The target is the ethyl tert-butyl ether degradation protein EthD, from Bacteroidota.

Target sequence: MATKLNFFLLIFAFTALTSCKSSQTKNSSATEIGMFKVSILYPNGEDKTFDMDYYEKKHMPMVAGFLGKNLKFYEITKGIAGRSPNDKVPFVAIGYFYIKDVAEYNKAIAQNRDAVISDFKNYTNIQPVVQISEVKQVGYLDVK

Starting minibinder sequence: SDEIQALIDEVNDLAEQLDIARLRYQLAYFGLQIIRKASAPGDEEAGLMEENLEEEIEELEEEIEELEEALAEAKAKLAAAQQ

Computed backbone of the complex, before any changes:
Amino acid sequence: MATKLNFFLLIFAFTALTSCKSSQTKNSSATEIGMFKVSILYPNGEDKTFDMDYYEKKHMPMVAGFLGKNLKFYEITKGIAGRSPNDKVPFVAIGYFYIKDVAEYNKAIAQNRDAVISDFKNYTNIQPVVQISEVKQVGYLDVK
Amino acid sequence: SDEIQALIDEVNDLAEQLDIARLRYQLAYFGLQIIRKASAPGDEEAGLMEENLEEEIEELEEEIEELEEALAEAKAKLAAAQQ
């Protein structure tokens, strides 16, 4: 008497699949209404120097670190043109910090003031012009 | 000449000291303005910070004035020596 074998296929699940892969949402570095913008302008002038590489790689990352979670993002810009045909660019560089809370910004700078000041001579002899502004509008245009 | 180089070095040293003092003044003044606008009455920590910044600003105003005078004098000596 031949016994009929009933079988059923067991499919082993892939043990190498991790369900914990985090979905990284695209970080929004967009300016939003109600943010504050700290603008740090370095005026051009005779006998003025500015080390952009140090500013990009050392100074601005250091200050960004002090600002912590209050900082949404920052920008560094290099001056390329002014409005007058014979003028040097008005500002050789401009740094921008985009923050949510002005009092927290002020506290962070006060707590780290010596580090910020002592680093100044490492990249420039230009006294910055500084302004904090509230973002009132962000406009986007449909460009085709 | 050694005299001219020493005067150049003095001018550069005073200019650097003045740049640092002005940066300290700017940060202190800016911080004080923010605290004055943001602090609630009776906040002891903010009040102490405000008093410390006011004292620092007064000291820096004096230091800046002294450095400006010293730098102007050093520049005049350098200009005379280069004639």
């Amino acid at each position: 008497m031949a016994t009929k074998l009933n079988f059923f296929l067991l499919i082993f699940a892939f043990t190498a699949l991790t369900s914990c892969k985090s979905s990284q949402t695209k970080n929004s570095s967009a300016t939003e209404i109600g943010m504050f913008k700290v603008s740090i302008l370095y005026p051009n002038g005779e006998d003025k120097t500015f080390d952009m590489d140090y500013y990009e790689k050392k100074h601005m990352p250091m200050v960004a670190g002090f600002l912590g979670k209050n900082l949404k993002f920052y920008e560094i810009t290099k001056g390329i043109a002014g409005r007058s045909p014979n003028d040097k660019v008005p500002f050789v560089a401009i740094g921008y910090f985009y923050i949510k809370d002005v009092a927290e910004y002020n506290k962070a700078i006060a707590q780290n003031r010596d580090a910020v000041i002592s680093d100044f001579k490492n990249y420039t002899n230009i006294q910055p012009v500084v302004q904090i502004s509230e973002v009132k509008q962000v406009g986007y245009l449909d460009v085709k | 000449s050694d005299e001219i180089q020493a005067l150049i070095d003095e001018v550069n040293d005073l200019a650097e000291q003045l740049d640092i003092a002005r940066l300290r003044y700017q940060l202190a003044y800016f911080g004080l303005q923010i605290i004055r606008k943001a602090s609630a009455p009776g906040d002891e920590e903010a009040g102490l910070m405000e008093e410390n910044l006011e004292e620092e600003i007064e000291e820096l105003e004096e230091e800046i004035e002294e450095l400006e005078e010293a730098l102007a004098e050093a520049k005049a000596k350098l200009a005379a020596a280069q004639q």

Every structure and outcome here is a computed prediction, and none has been measured in a lab.

What happens when the binder's first helix takes the swaps L23->Y and R24->Y together?

Prediction: A large loss against the starting design, which remains the incumbent. Originally, L23 rests against target residues I117, F120 and P128, and R24 against I117. The model cannot place the mutant reliably. Tyrosine may be too bulky or polar for the leucine's hydrophobic site, but the swaps are not tested separately.

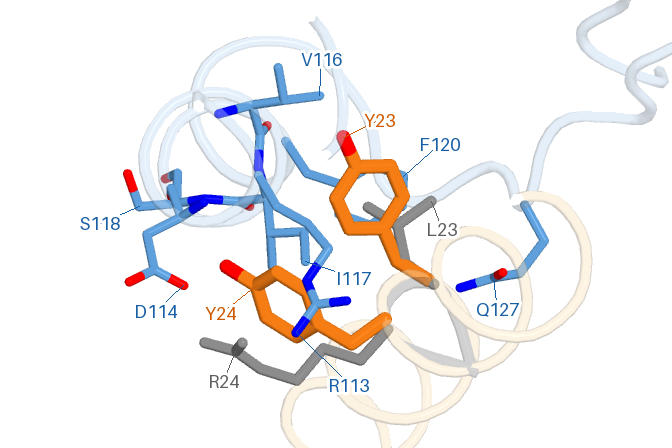
L23->Y and R24->Y overlaid on the earlier pose, with old side chains gray, new ones orange, and target residues including R113, I117 and F120 blue. Throughout, dashed lines are the polar contacts of just the one model drawn; the text goes by what most predictions agree on, which may be fewer bonds.

How does R24->K compare with the incumbent?

Prediction: Essentially no change, so arginine stays. Lysine keeps the contact with target I117 and, though still positive, no longer sits close to the like charge of target R113. That repulsion may cost little.

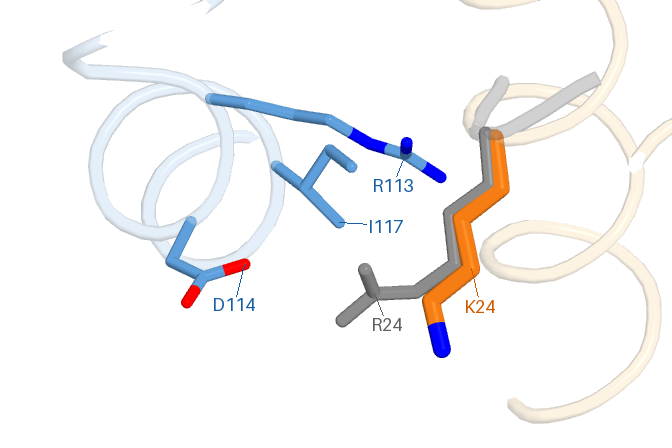
R24->K beside target R113, D114 and I117.

What about pairing D19->V with G31->Y?

Prediction: The mutant is about as likely to bind, by the model, and is set aside. Both first-helix positions give up backbone hydrogen bonds, to target Q127 and N106 respectively. Instead, V19 lies against target F120 and Q127, and Y31 against A110. Binder Q26, F30 and I34 also lose their respective contacts with target P128, V130 and V102, so gains and losses may cancel.

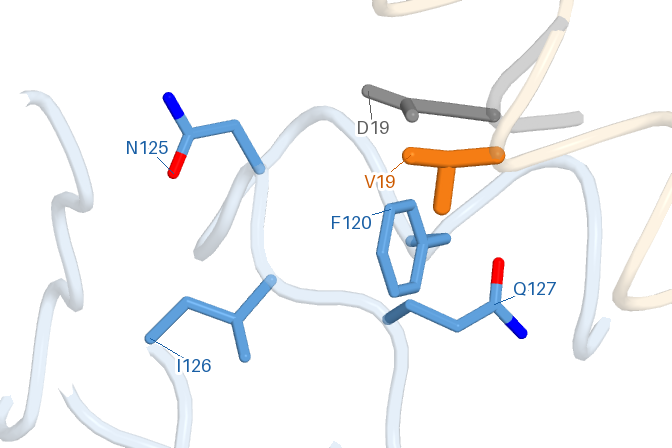
D19->V with target F120, N125, I126 and Q127.

What does D19->F do by itself?

Prediction: It is expected to give a stronger binder, and this mutant becomes the incumbent. Aspartate's link was a backbone hydrogen bond to target Q127. Phenylalanine settles against the target's helix residue F120 and loop residues N125 and I126, while binder L27 picks up target I109. A nonpolar ring probably covers this surface better than a short, charged side chain.

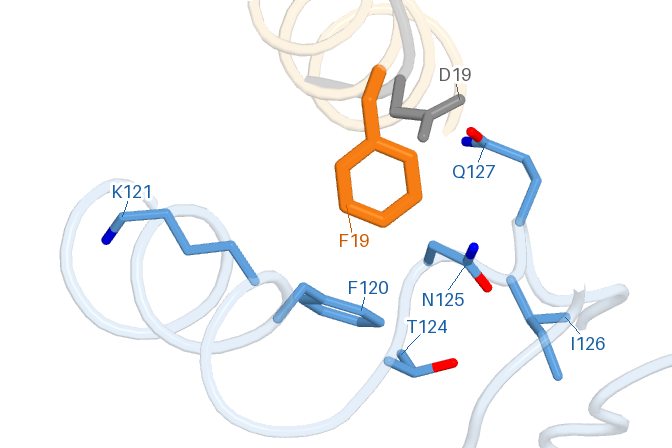
D19->F near target F120 and the loop from T124 to Q127.

With F19 in place, what is the effect of G31->A?

Prediction: No appreciable difference, and glycine is retained. The hydrogen bond to target N106 survives, as is reasonable for a bond made through the backbone. Binder L27 gains a contact with target R113, but the added methyl group finds no new partner.

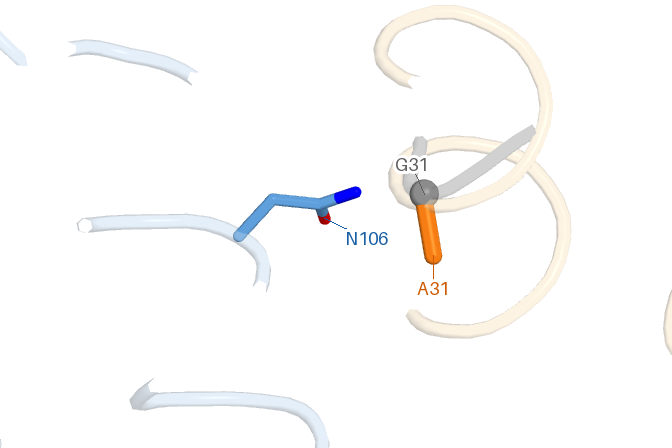
G31->A next to target N106.

How does I34->F fare, farther along the first helix?

Prediction: The swap is predicted to weaken binding and is dropped. Isoleucine meets V102 and N106 on a target helix, and phenylalanine touches both plus A103. The contacts alone do not explain the loss, though a rigid ring may fit less comfortably than a compact, branched chain.

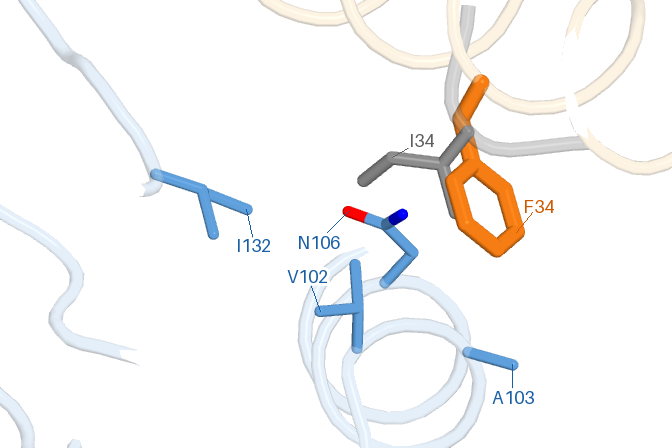
I34->F with target V102, A103, N106 and I132.

What follows from F19->W?

Prediction: A large loss, so F19 stays. Tryptophan still lies against target F120 and N125, trades I126 for Q127, and adds backbone hydrogen bonds with N125 and Q127. Elsewhere, however, binder I20 loses target I117 and binder L27 loses I109. The larger ring may shift the helix, sacrificing hydrophobic packing that the new bonds cannot repay.

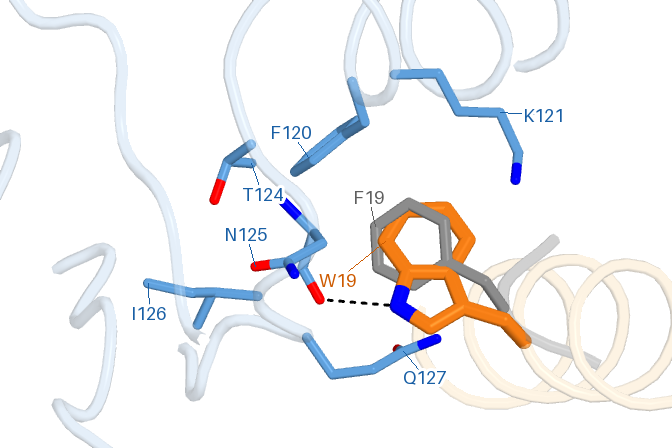
F19->W among target F120, N125, I126 and Q127.

What if I20->W is combined with R24->L?

Prediction: This mutant is far less likely to bind, by the model, and neither swap is kept. In the incumbent, both binder residues lean on target I117. The mutant has no dependable bound structure, so crowding by tryptophan is only a possible explanation.

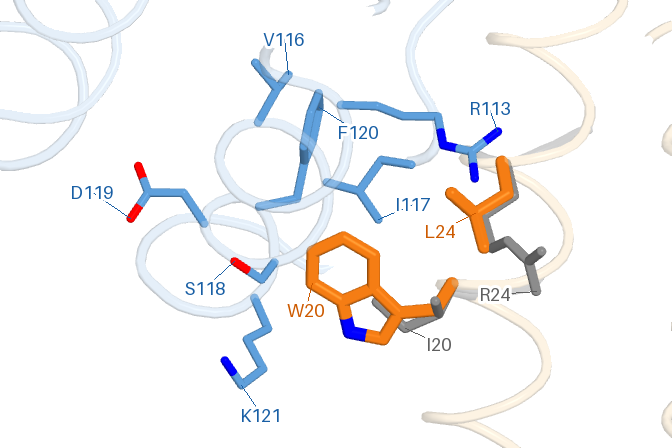
I20->W and R24->L overlaid on the earlier pose, near target R113, I117, F120 and K121.

How does the binder respond to F19->T plus F30->W?

Prediction: It is expected to be a much weaker binder, and the incumbent stands. F19 covers target F120, N125 and I126, while F30 sits on the target's strand residues V130 and I132. With one ring removed and the other enlarged, the model finds no convincing placement. Either swap, or both, could be responsible.

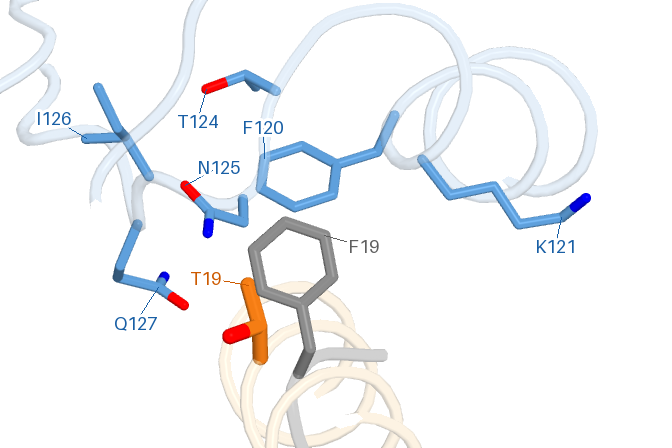
F19->T facing target F120, N125 and I126.

What comes of L27->F, in the middle of the binding face?

Prediction: A large gain, making this mutant the incumbent. Leucine touches target I109 and I117. Phenylalanine keeps both and extends to R113, V116 and F120. These helical target residues form a mostly hydrophobic patch, which the broader ring appears to fill more completely.

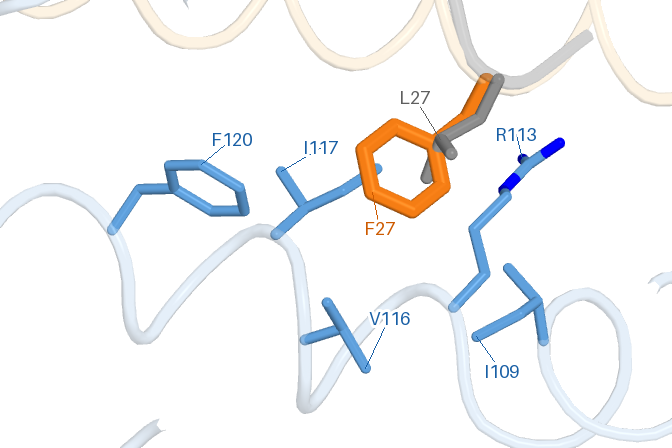
L27->F amid target I109, R113, V116, I117 and F120.

What does R24->K do alongside F19 and F27?

Prediction: Again no real change, and arginine remains. As before, lysine holds on to target I117 and avoids the close approach to target R113. Exchanging one positive side chain for another seems to matter little here.

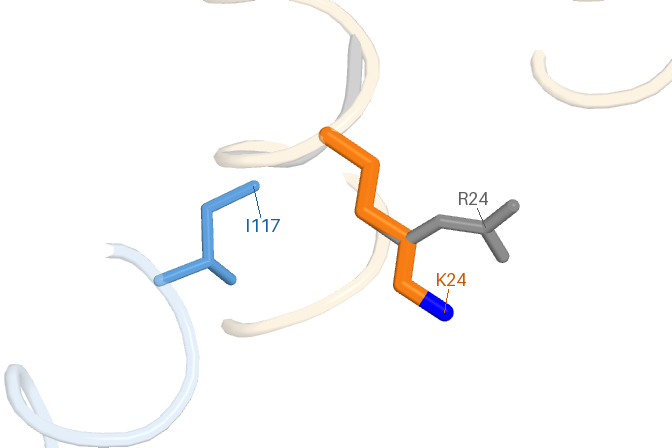
R24->K against target I117.

What is the result of R24->Y together with F30->M?

Prediction: The pair is predicted to strengthen binding, and both swaps enter the incumbent. Where arginine put a positive charge near target R113, tyrosine rests against that residue, keeps I117 and forms a hydrogen bond to D114. Methionine takes over phenylalanine's contacts with target V130 and I132, and binder G31 loses its backbone bond to target N106. A neutral ring with a polar tip plausibly suits position 24, but this comparison cannot divide the credit.

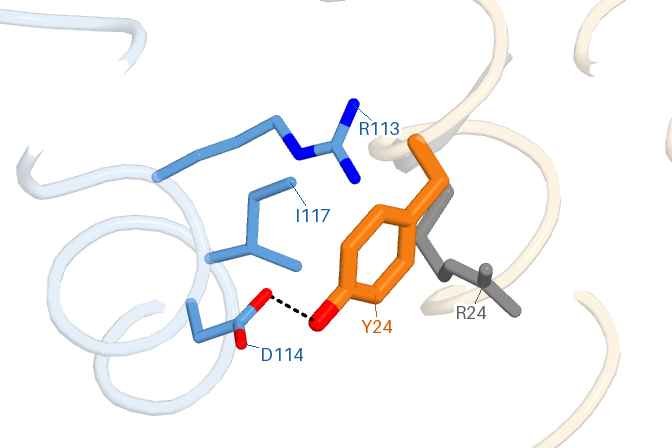
R24->Y with target R113, D114 and I117.

How does I20->W fare as a single swap?

Prediction: Binding is expected to be far weaker, so isoleucine stays. Tryptophan keeps target I117 and reaches S118 and K121, and binder G31 regains its bond to target N106. Yet neighboring binder residue F19 comes away from target T124 and I126. Bulk at position 20 may pry F19 off the loop, which would also fit the earlier loss with I20->W and R24->L.

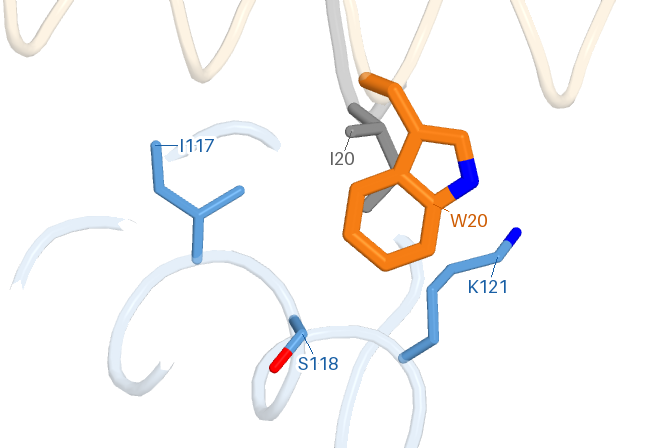
I20->W beside target I117, S118 and K121.

What about I35->V?

Prediction: The mutant is level with the incumbent and is not adopted. Either side chain only grazes target N106, so trimming a carbon probably removes little from the interface.

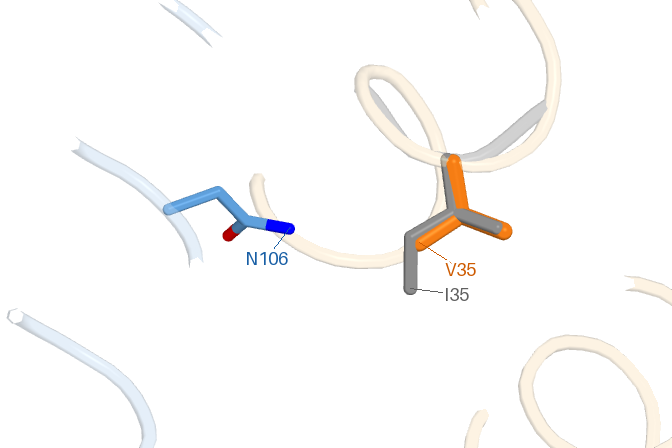
I35->V near target N106.

Where does Y24->I leave the design?

Prediction: It is less likely to bind, by the model, and Y24 is kept. Isoleucine retains target I117 but loses the packing against R113 and the hydrogen bond to D114. Binder F19 also slips off target T124. Since M30 is unchanged, this suggests that tyrosine's reach and hydroxyl group offer something a shorter hydrophobic chain does not.

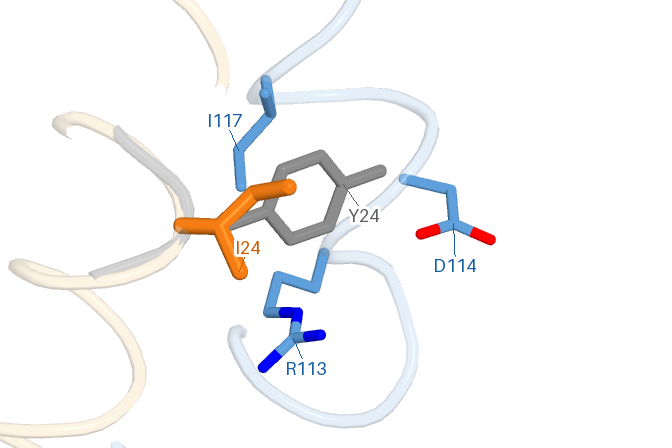
Y24->I facing target R113, D114 and I117.

What happens with E16->D and F19->Y together?

Prediction: Little changes, and the incumbent holds. Binder E16 only brushes target K121, and the shorter aspartate has no consistent partner. Y19 preserves the ring's contacts with target F120, N125 and I126, exchanges T124 for Q127, and adds backbone hydrogen bonds with I126 and Q127. Such bonds may only repay the cost of taking polar groups out of water.

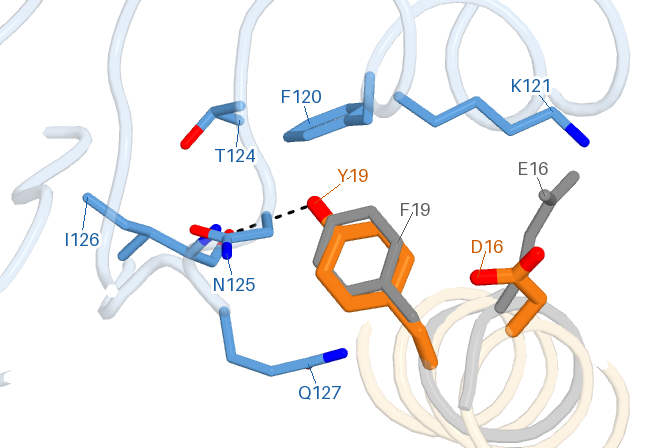
F19->Y and E16->D with target F120, K121 and the loop from T124 to Q127.

What is the effect of A38->Y?

Prediction: Neither a gain nor a loss, so alanine stays. A38 makes no lasting contact, whereas tyrosine reaches target V102. Binder G31 recovers its bond to target N106, while binder F19 loses target T124. The extra contact at the rim may be too exposed to add much.

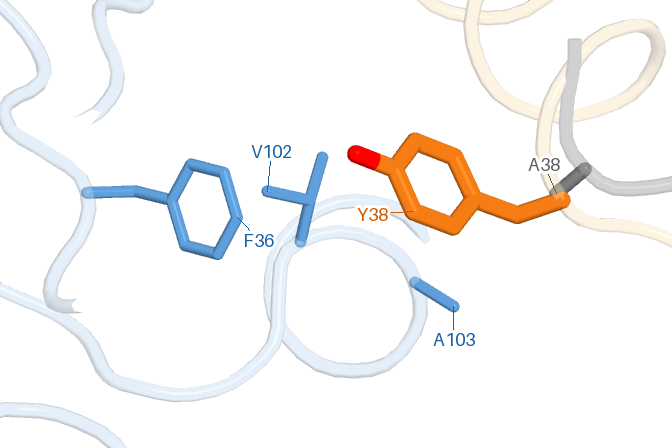
A38->Y near target F36, V102 and A103.

Which design ranks best overall?

The one carrying D19->F, R24->Y, L27->F and F30->M. It is expected to be a much stronger binder than the starting design, and its interface is modelled with confidence.

Final sequence: SDEIQALIDEVNDLAEQLFIARLYYQFAYMGLQIIRKASAPGDEEAGLMEENLEEEIEELEEEIEELEEALAEAKAKLAAAQQ

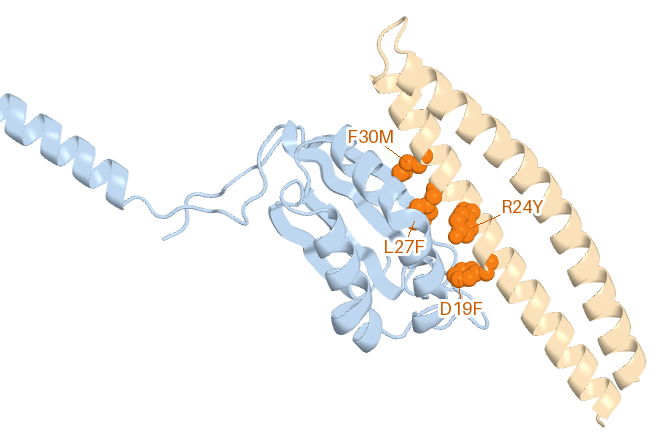
The whole final complex, with the target pale blue, the binder pale orange, and side chains that differ from the start as orange spheres.

What does this target want from a binder?

The predictions favor a helix with a largely hydrophobic face and closely fitted side chains. The clearest preference is for phenylalanine at binder position 27, against target I109, R113, V116, I117 and F120. Position 19 favors a single aromatic ring against target F120 and the nearby loop, with tyrosine apparently tolerated in place of phenylalanine. At position 24, tyrosine spans target R113 and I117 and bonds to D114.

Around these, the favored design has aliphatic I20 and L23 on target I117, nonpolar M30 on target V130 and I132, and compact I34 on target V102 and N106. Binder Q26 bonds to the backbone of target P128, and E56 on the second helix forms a salt bridge with target R113, though neither binder residue is varied.

The predictions argue against tryptophan at 19 or 20, phenylalanine at 34 and isoleucine in place of Y24. Tyrosine at 23, threonine at 19 and tryptophan at 30 are suspect, but appear only in paired swaps. Changes at 16, 31, 35 and 38 seem to offer little. Added bulk is favored where it fills a hydrophobic patch without displacing its neighbors.